# Designing a minibinder against THEM4

The binder covers a patch of the acyl-coenzyme A thioesterase THEM4 from Verrucomicrobiae that spans several strands, neighbouring loops and part of a helix. Lysines and arginines cluster on one side, while leucines, prolines and a tyrosine extend across to a few acidic residues.

Target sequence: MEPLPNTRNCFVCGLQNPVGLRLGIATDRRVVEARFQFRREFCGFTDTIHGGLIATVLDEIMVWAVGVGTGELSYCAEMTVRFQRPATPESDILARGELEANKRGRLFLAKGELFNTAGDLLSESTGKYLPIPDELRPVMLADFDTPPAGIFRR

Starting 72-residue binder: GKEELIKELKKVAEENPDDMDEFLETLEEAEENPEDDDMMEIIKLYLRQFPRYRGSYTAKRLQSIFDKYFFN

Folding the sequences together gives this model.
Amino acid sequence: MEPLPNTRNCFVCGLQNPVGLRLGIATDRRVVEARFQFRREFCGFTDTIHGGLIATVLDEIMVWAVGVGTGELSYCAEMTVRFQRPATPESDILARGELEANKRGRLFLAKGELFNTAGDLLSESTGKYLPIPDELRPVMLADFDTPPAGIFRR
Amino acid sequence: GKEELIKELKKVAEENPDDMDEFLETLEEAEENPEDDDMMEIIKLYLRQFPRYRGSYTAKRLQSIFDKYFFN
Repeated sequence: MEPLPNTRNCFVCGLQNPVGLRLGIATDRRVVEARFQFRREFCGFTDTIHGGLIATVLDEIMVWAVGVGTGELSYCAEMTVRFQRPATPESDILARGELEANKRGRLFLAKGELFNTAGDLLSESTGKYLPIPDELRPVMLADFDTPPAGIFRR
Repeated sequence: GKEELIKELKKVAEENPDDMDEFLETLEEAEENPEDDDMMEIIKLYLRQFPRYRGSYTAKRLQSIFDKYFFN
């Protein structure tokens, strides 16, 4: 697994976001993964991680699956999350994402999953992603700490 | 039907082509691939995102045209 670059202030992967998750995300160019723990401050109910933050992680993992699978910067147009088991703070979580379809380079379908260390499915998602407008590419590429060489099309 | 919808969307988009190149290409691809079940979904999703990145007047006109044919 090869590490992916970070966008500076992203809530999920940004190293300069003081309130973010600062996840390390990696890929083998087919699957995207992150291994991490949620901090206790991210709970909704006692000892239960807020579902919105689970969705936030799944969105990030899926948009990276689109990126490595298609070479396109993209944004989420729609996503669906199903919550199977609660995620707890300070426990090891595996997030995994995968590109499911590339519809003519104009619509990308991805799926995401969260697992605990026992291999139980905690949550799963599907997402519909659209390529960003070409005029926004330079701005978004400039947000990376290190140029994302060999990932996105020129 | 679909042909009239796409024609009407193209007419409005062509009035302001600076920000519409990718959308116009999508519409042309839809005309060329009438058998592709996904093209209307792609158009729908593009239109929903225009207010984030485009001027509001043209985006509202395009959405109104689309809604008339697909959401009544």

All structures and binding effects described here come from computational prediction, not laboratory measurement. Mutations are always in the binder, and each variant is compared with the parent sequence, the best design up to that point.

## The two ends of the patch

Is E22Q+R48T predicted to improve binding? No, it is roughly neutral, and the parent sequence stays. In binder helix 2, Gln22 removes a negative charge near the target's Asp134 and Glu135, and its hydrogen bond shifts from the backbone of Asp134 to that of Ile132. In helix 3, Thr48 gives up a salt bridge to the target's Glu78. A gain and a loss may cancel.

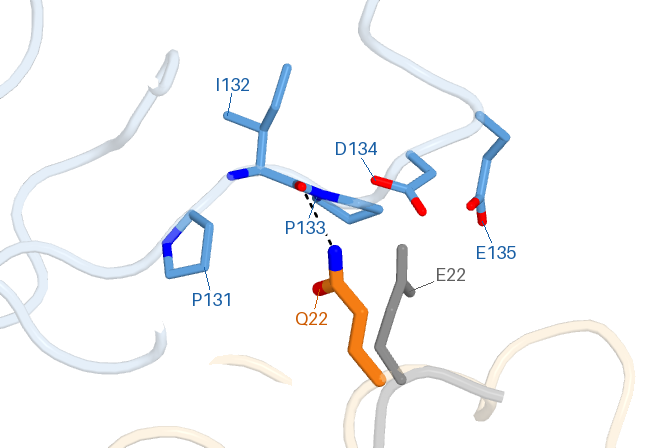
E22Q beside target Ile132, Asp134 and Glu135, with the old side chain gray, the new one orange and target residues blue. Each close-up shows one of several predicted models, with close polar atoms joined by dashes; the text follows the consensus of the predictions, so the two can differ.

Does the T26V+Y53F variant lose predicted affinity? No, it gains affinity and becomes the parent sequence. Binder Val26 still rests against the target's Arg106, without threonine's hydrogen bond, and Phe53 keeps tyrosine's contacts with target Tyr75, Pro133 and Leu136. Binder Arg52 also gains a hydrogen bond to the target's Cys76 backbone. Both mutations remove a hydroxyl, which may suit sites dominated by packing.

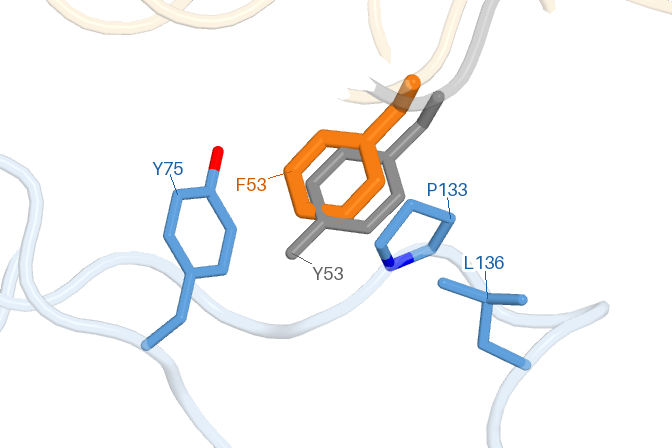
Y53F with target Tyr75, Pro133 and Leu136.

## Charged contacts around the rim

In which direction does E22D+V26A+D36E push predicted binding? Sharply downward, with no reliable bound arrangement. In the parent sequence, Glu22 reaches the target's Asp134 backbone, Val26 lies against target Arg106, and loop residue Asp36 pairs with target Arg104. Every charge is preserved, so altered side-chain length may be the problem.

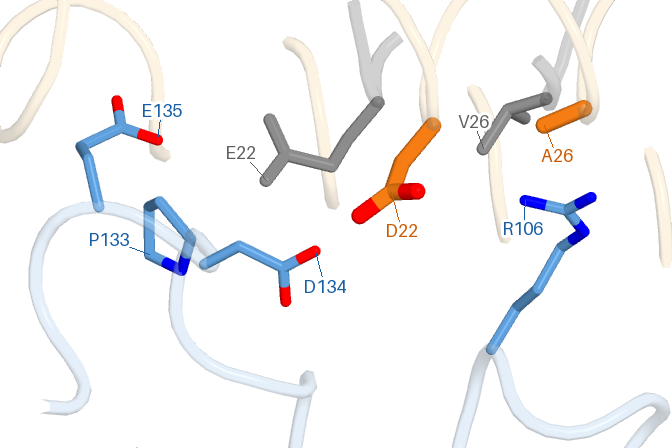
E22D and V26A near target Arg106, Pro133 and Asp134.

How does E22R+E41K change modelled binding? It erodes it severely, leaving the binder's placement uncertain. Arginine at binder position 22 might seem to suit the target's Asp134 and Glu135. However, Lys41 replaces the helix 3 glutamate that pairs with target Lys128, plausibly turning attraction into repulsion. Neither reversal is tested alone.

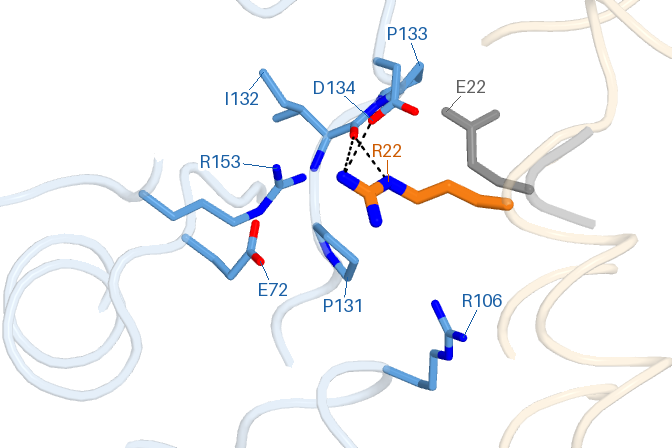
E22R near target Ile132, Pro133 and Asp134.

Is E25I+E41Q likely to gain or lose affinity? It is likely to lose affinity. Binder position 25 only grazes the target's Arg106 with either side chain. Gln41 packs against target Leu107 and hydrogen-bonds to Lys128, but this neutral contact may be a poor substitute for the salt bridge, even without the repulsion from target Glu78.

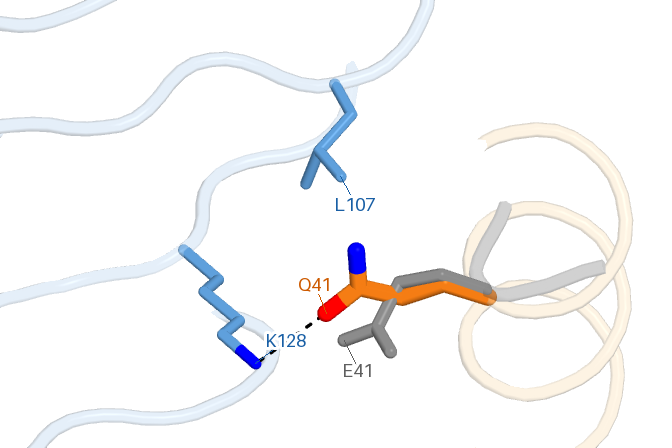
E41Q with target Leu107 and Lys128.

Does D38E+R54T improve predicted binding? No, it makes binding worse. The longer Glu38 in binder helix 3 keeps its salt bridge to the target's Lys103 and adds one to Arg104. In the loop after that helix, Thr54 loses arginine's pairing with target Glu135, and binder Arg52 releases the target's Cys76 backbone. These losses may outweigh the extra bridge.

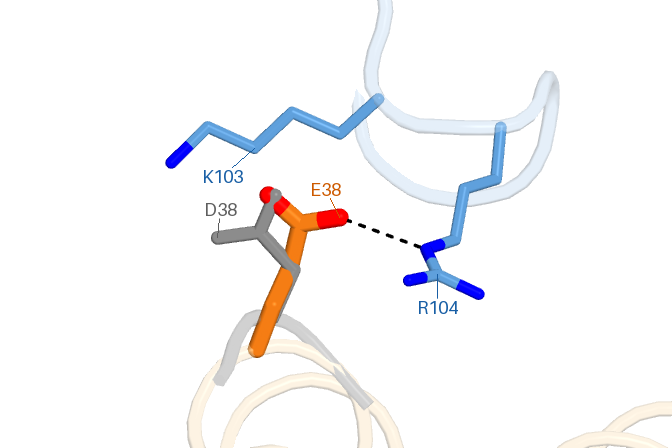
D38E with target Lys103 and Arg104.

## Helix 3 and the middle of the patch

Is the E41Q+I42T variant expected to lose affinity? Yes, affinity is lost. Binder Gln41 again trades the salt bridge to target Lys128 for a hydrogen bond. The smaller, polar Thr42 still meets target Arg106 but no longer reaches Leu107, and binder Glu29 loses its bridge to target Arg104. Both packing and charge pairing appear to suffer.

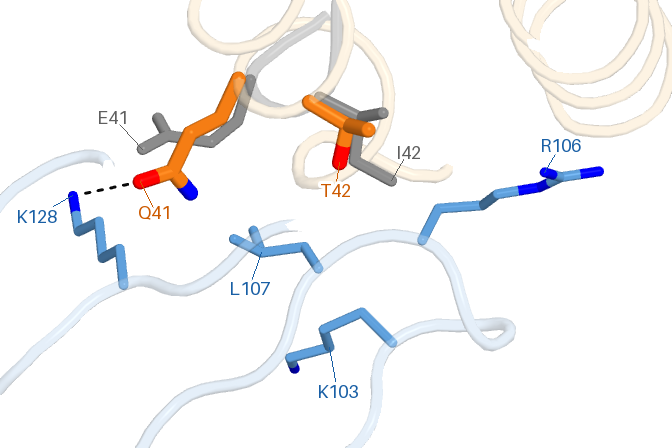
E41Q and I42T with target Arg106, Leu107 and Lys128.

Which way does E25Q+I42E move predicted binding? Steeply downward, and no dependable complex emerges. Binder Glu25 is marginal at the interface, whereas Ile42 sits against the target's Arg106 and Leu107. Despite the positive charges nearby, putting a carboxylate against leucine is probably costly, because it must shed water to fit.

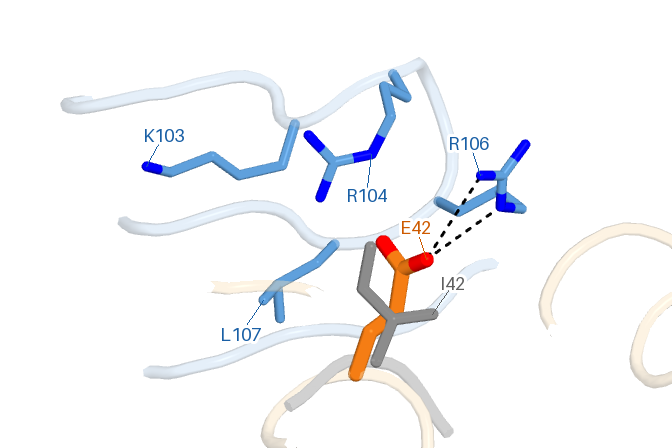
I42E near target Lys103, Arg104, Arg106 and Leu107.

What does I42N+L45H+F53L do to modelled binding? It greatly weakens it, and the binder has no convincing position. In the parent sequence, Ile42 and Leu45 together cover the target's Leu107, with Leu45 also touching Lys128 and Leu130. Making both polar while removing the binder's Phe53 ring probably disrupts much of the hydrophobic face of helix 3.

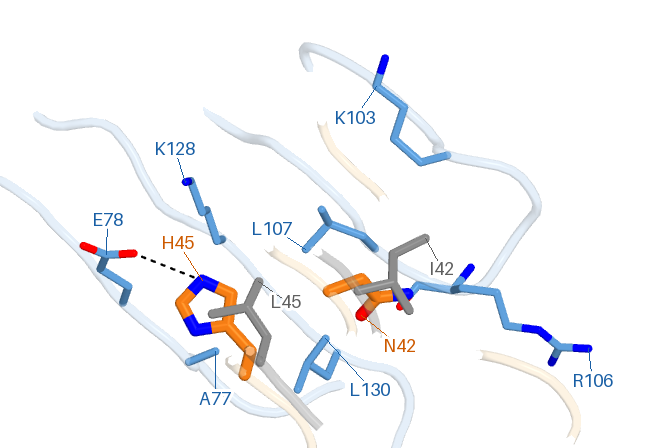
L45H and I42N near target Arg106, Leu107, Lys128 and Leu130.

## The arginine pair and the Pro133 corner

Is E29F+F53D more likely to gain or lose affinity? A loss is predicted. In binder helix 2, Phe29 lies against the target's Arg104 and Arg106 but cannot replace glutamate's salt bridges to them. Asp53 abandons the packing against target Tyr75, Pro133 and Leu136, and binder Val26, Gln49 and Arg52 also lose contacts. Each site seems to receive the chemistry better suited to the other.

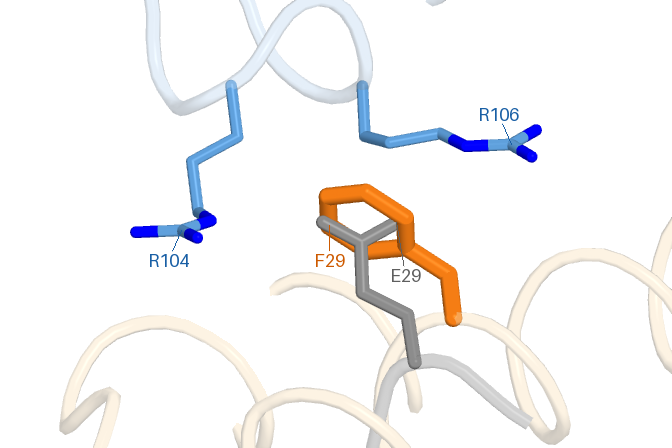
E29F with target Arg104 and Arg106.

Does Q49R+R54Y+F71N improve predicted binding? Yes, and all three mutations enter the parent sequence. Binder Gln49 touches the target's Tyr75 and Ala77, whereas the longer Arg49 lies along Tyr75, Leu130 and Pro133 and hydrogen-bonds to the Pro131 backbone. Tyr54 exchanges a salt bridge with target Glu135 for a hydrogen bond and packing, including against Pro133.

Binder Tyr46 also gains contact with target Arg106, although Arg52 loses its backbone bond. Position 71, in helix 4, has no lasting target contact either way. Broader coverage around the target's Pro133 is a plausible explanation.

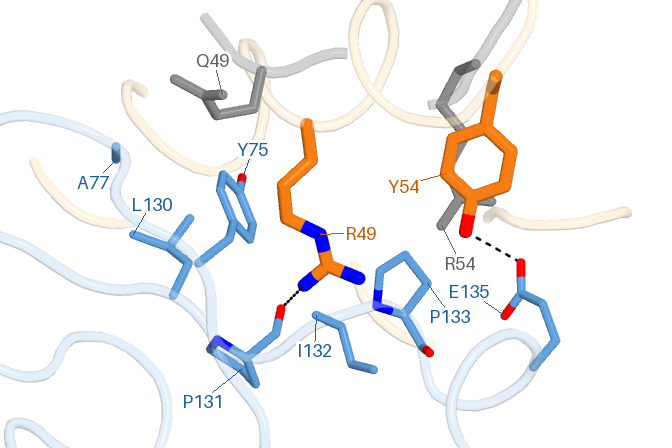
Q49R and R54Y with target Tyr75, Leu130, Pro131, Pro133 and Glu135.

Does the E29Q+Y54W variant lose modelled affinity? Yes, a great deal. Binder Gln29 hydrogen-bonds to the target's Arg106 and the Arg104 backbone, but both salt bridges disappear. The bulkier Trp54 fails to keep tyrosine's hold on target Pro133 and Glu135. Binder Asn33 and Tyr46 lose contacts too, suggesting that the interface loosens at both ends.

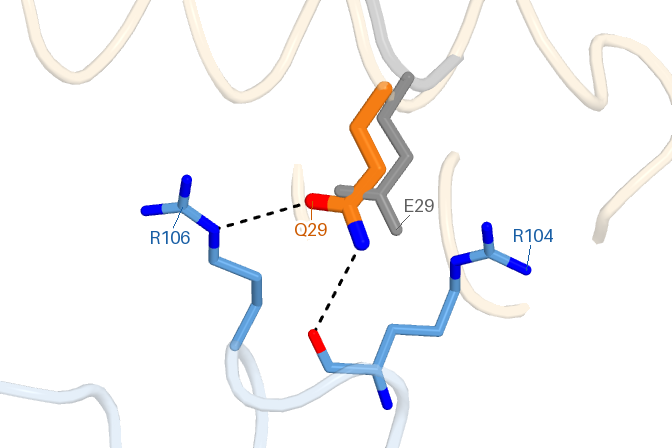
E29Q with target Arg104 and Arg106.

In which direction does E29Y+E41N+F53Y push predicted binding? Far downward, with no trustworthy docking. Tyr53 merely restores the starting binder's residue. The likelier cause is removing binder Glu29 and Glu41 together, since they pair with the target's Arg104, Arg106 and Lys128.

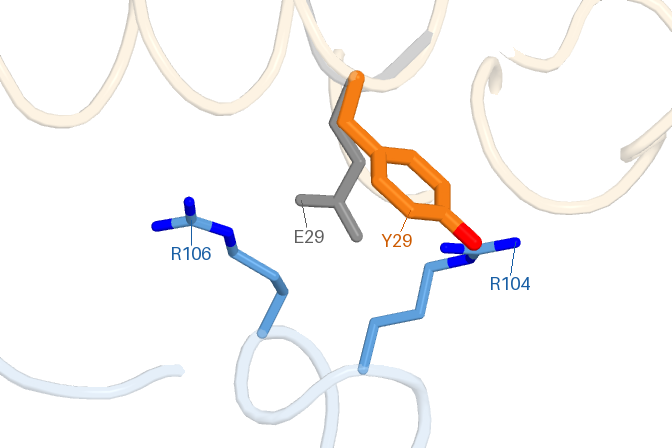
E29Y near target Arg104 and Arg106, with the variant laid onto the earlier design's pose.

How does M39R+Y46F+F53M alter modelled binding? It erodes it heavily, leaving the bound arrangement unresolved. Binder Met39 packs against the target's Arg104, where another arginine could be repelled. Phe46 removes the hydroxyl from a ring touching target Arg106, Leu130 and Pro131, while Met53 replaces the ring beside target Tyr75. Any of these could contribute.

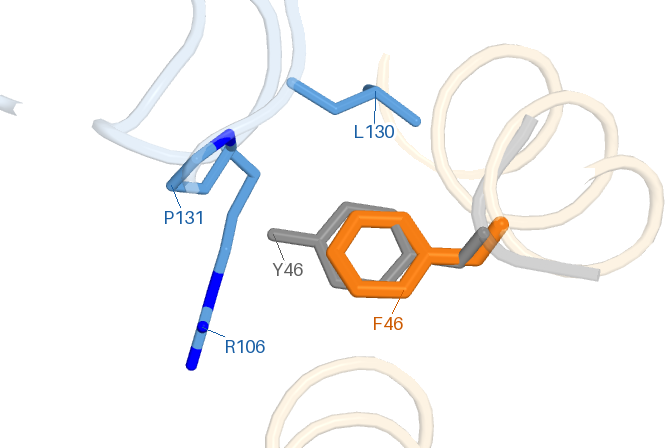
Y46F near target Arg106, Leu130 and Pro131.

Is R49Y+F53L likely to gain or lose affinity? It is likely to lose affinity. Binder Tyr49 hydrogen-bonds to the target's Tyr75 and Glu78 and touches Ala77, but gives up arginine's contacts with Leu130, Pro131 and Pro133. Leu53 makes no persistent target contact, suggesting that hydrophobicity without the ring's size and shape is insufficient in this variant.

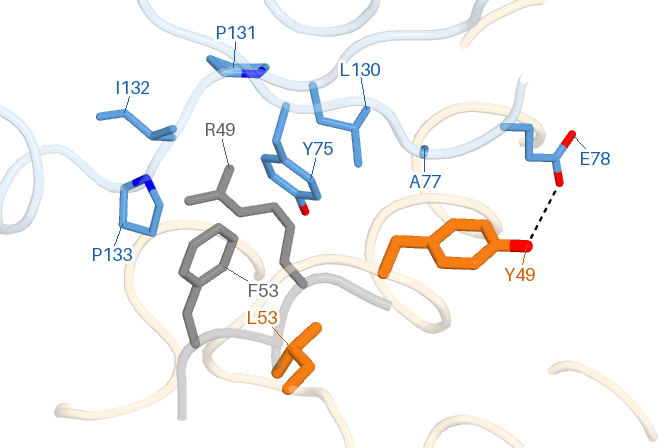
R49Y and F53L with target Tyr75, Glu78, Pro131 and Pro133.

## The margins of the interface

Does N16D+F50L improve predicted binding? Yes, by a large margin, and it becomes the parent sequence. Neither binder position, 16 in a loop or 50 in helix 3, steadily touches the target before or after. Elsewhere, binder Tyr46 gains a hydrogen bond to the target's Arg106 backbone, Glu22 is no longer close to target Asp134 and Glu135, and Glu25 loses a bridge to Arg106. The binder may settle differently, but direct contacts at the mutated sites cannot explain the gain.

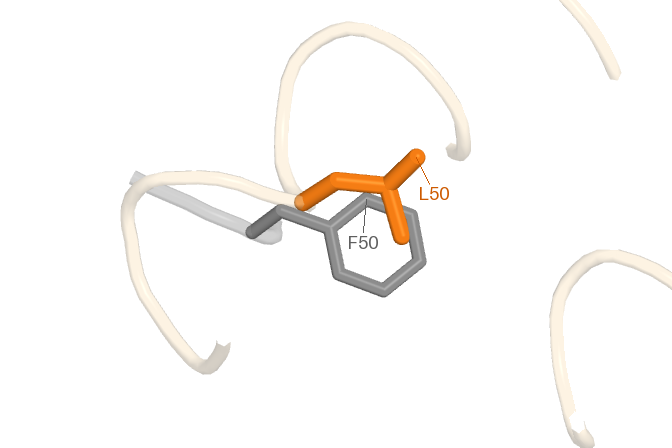
F50L, with no target residue close enough to be drawn.

Is the E22M+K68D variant predicted to lose affinity? Yes, substantially. Binder Met22 packs against the target's Pro133, which Glu22 only brushes, while position 68 in helix 4 stays out of steady contact. Binder Glu25 regains its bridge, but Arg49 loses its packing on target Pro133 and Met39 leaves target Arg104. The new methionine contact may come at the expense of better ones.

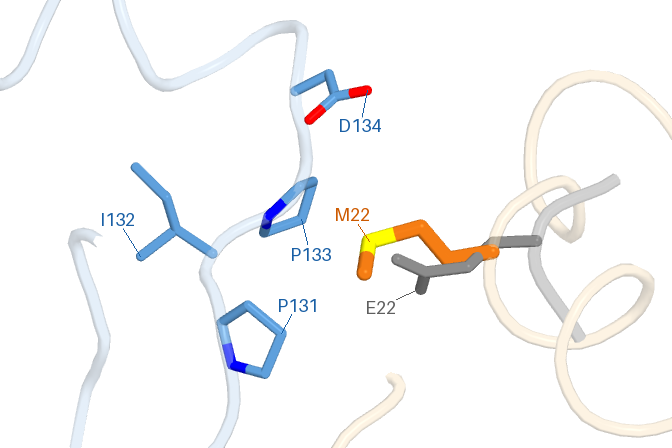
E22M with target Pro131, Ile132, Pro133 and Asp134.

Which way does E22M+D36S push modelled binding? Strongly downward. Binder Met22 contacts the target's Ile132 and Pro133, while Arg49 loses both its Pro133 packing and its bond to the Pro131 backbone. Ser36 also gives up aspartate's salt bridge to target Arg104. Both Met22 variants disturb binder Arg49, hinting at competition for this corner, though neither isolates the methionine.

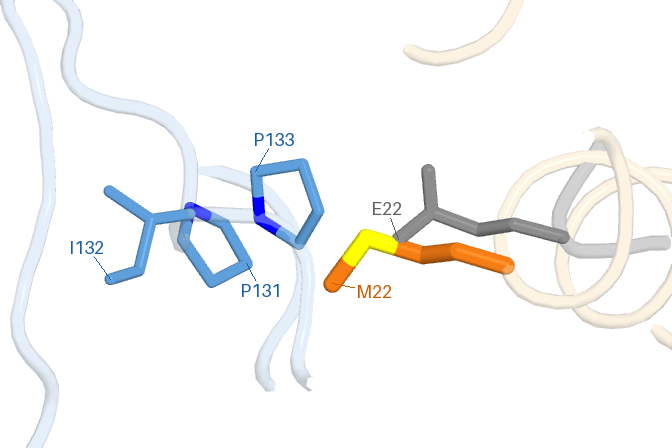
E22M with target Pro131, Ile132 and Pro133.

## What this surface asks of a binder

The best design carries N16D+T26V+Q49R+F50L+Y53F+R54Y+F71N. It is predicted to bind far better than the starting design, with a confidently modelled interface.

Final sequence: GKEELIKELKKVAEEDPDDMDEFLEVLEEAEENPEDDDMMEIIKLYLRRLPRFYGSYTAKRLQSIFDKYFNN

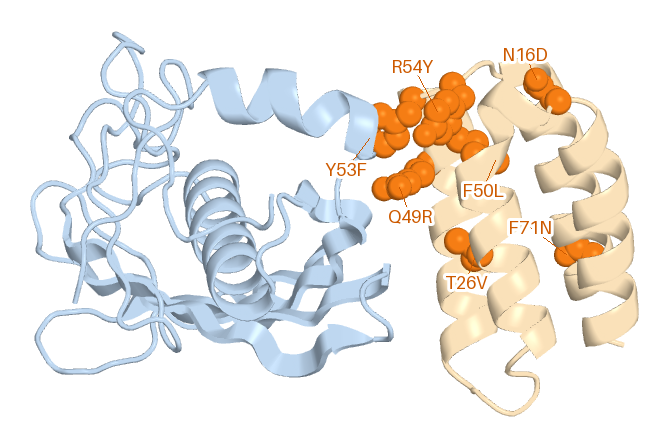
The final complex, with the target pale blue, the binder pale orange and side chains that differ from the start as orange spheres.

Because mutations come in groups, the preferences at individual positions are inferences. The predictions favor acidic binder residues facing the target's basic cluster: Glu29 for Arg104 and Arg106, Asp36 for Arg104, Asp38 for Lys103, and Glu41 for Lys128. Beside these, they favor nonpolar packing by binder Val26, Met39, Ile42 and Leu45 across the target's arginines, Leu107 and Leu130, with binder Tyr46 adding a bond to the Arg106 backbone.

At the other end, they favor binder Arg49 reaching the target's Pro131 backbone and Phe53 covering target Tyr75, Pro133 and Leu136. Binder Asp16 and Leu50 appear to help indirectly as a pair. Tyr54 is retained but is not among the final design's main contacts.

The predictions argue against removing the binder's charge at 29 or 41, putting polar residues at 42 or 45, dropping the aromatic ring at 53, and placing methionine at 22. An added contact seems of little value when it costs an established salt bridge or the packing around the target's Pro133.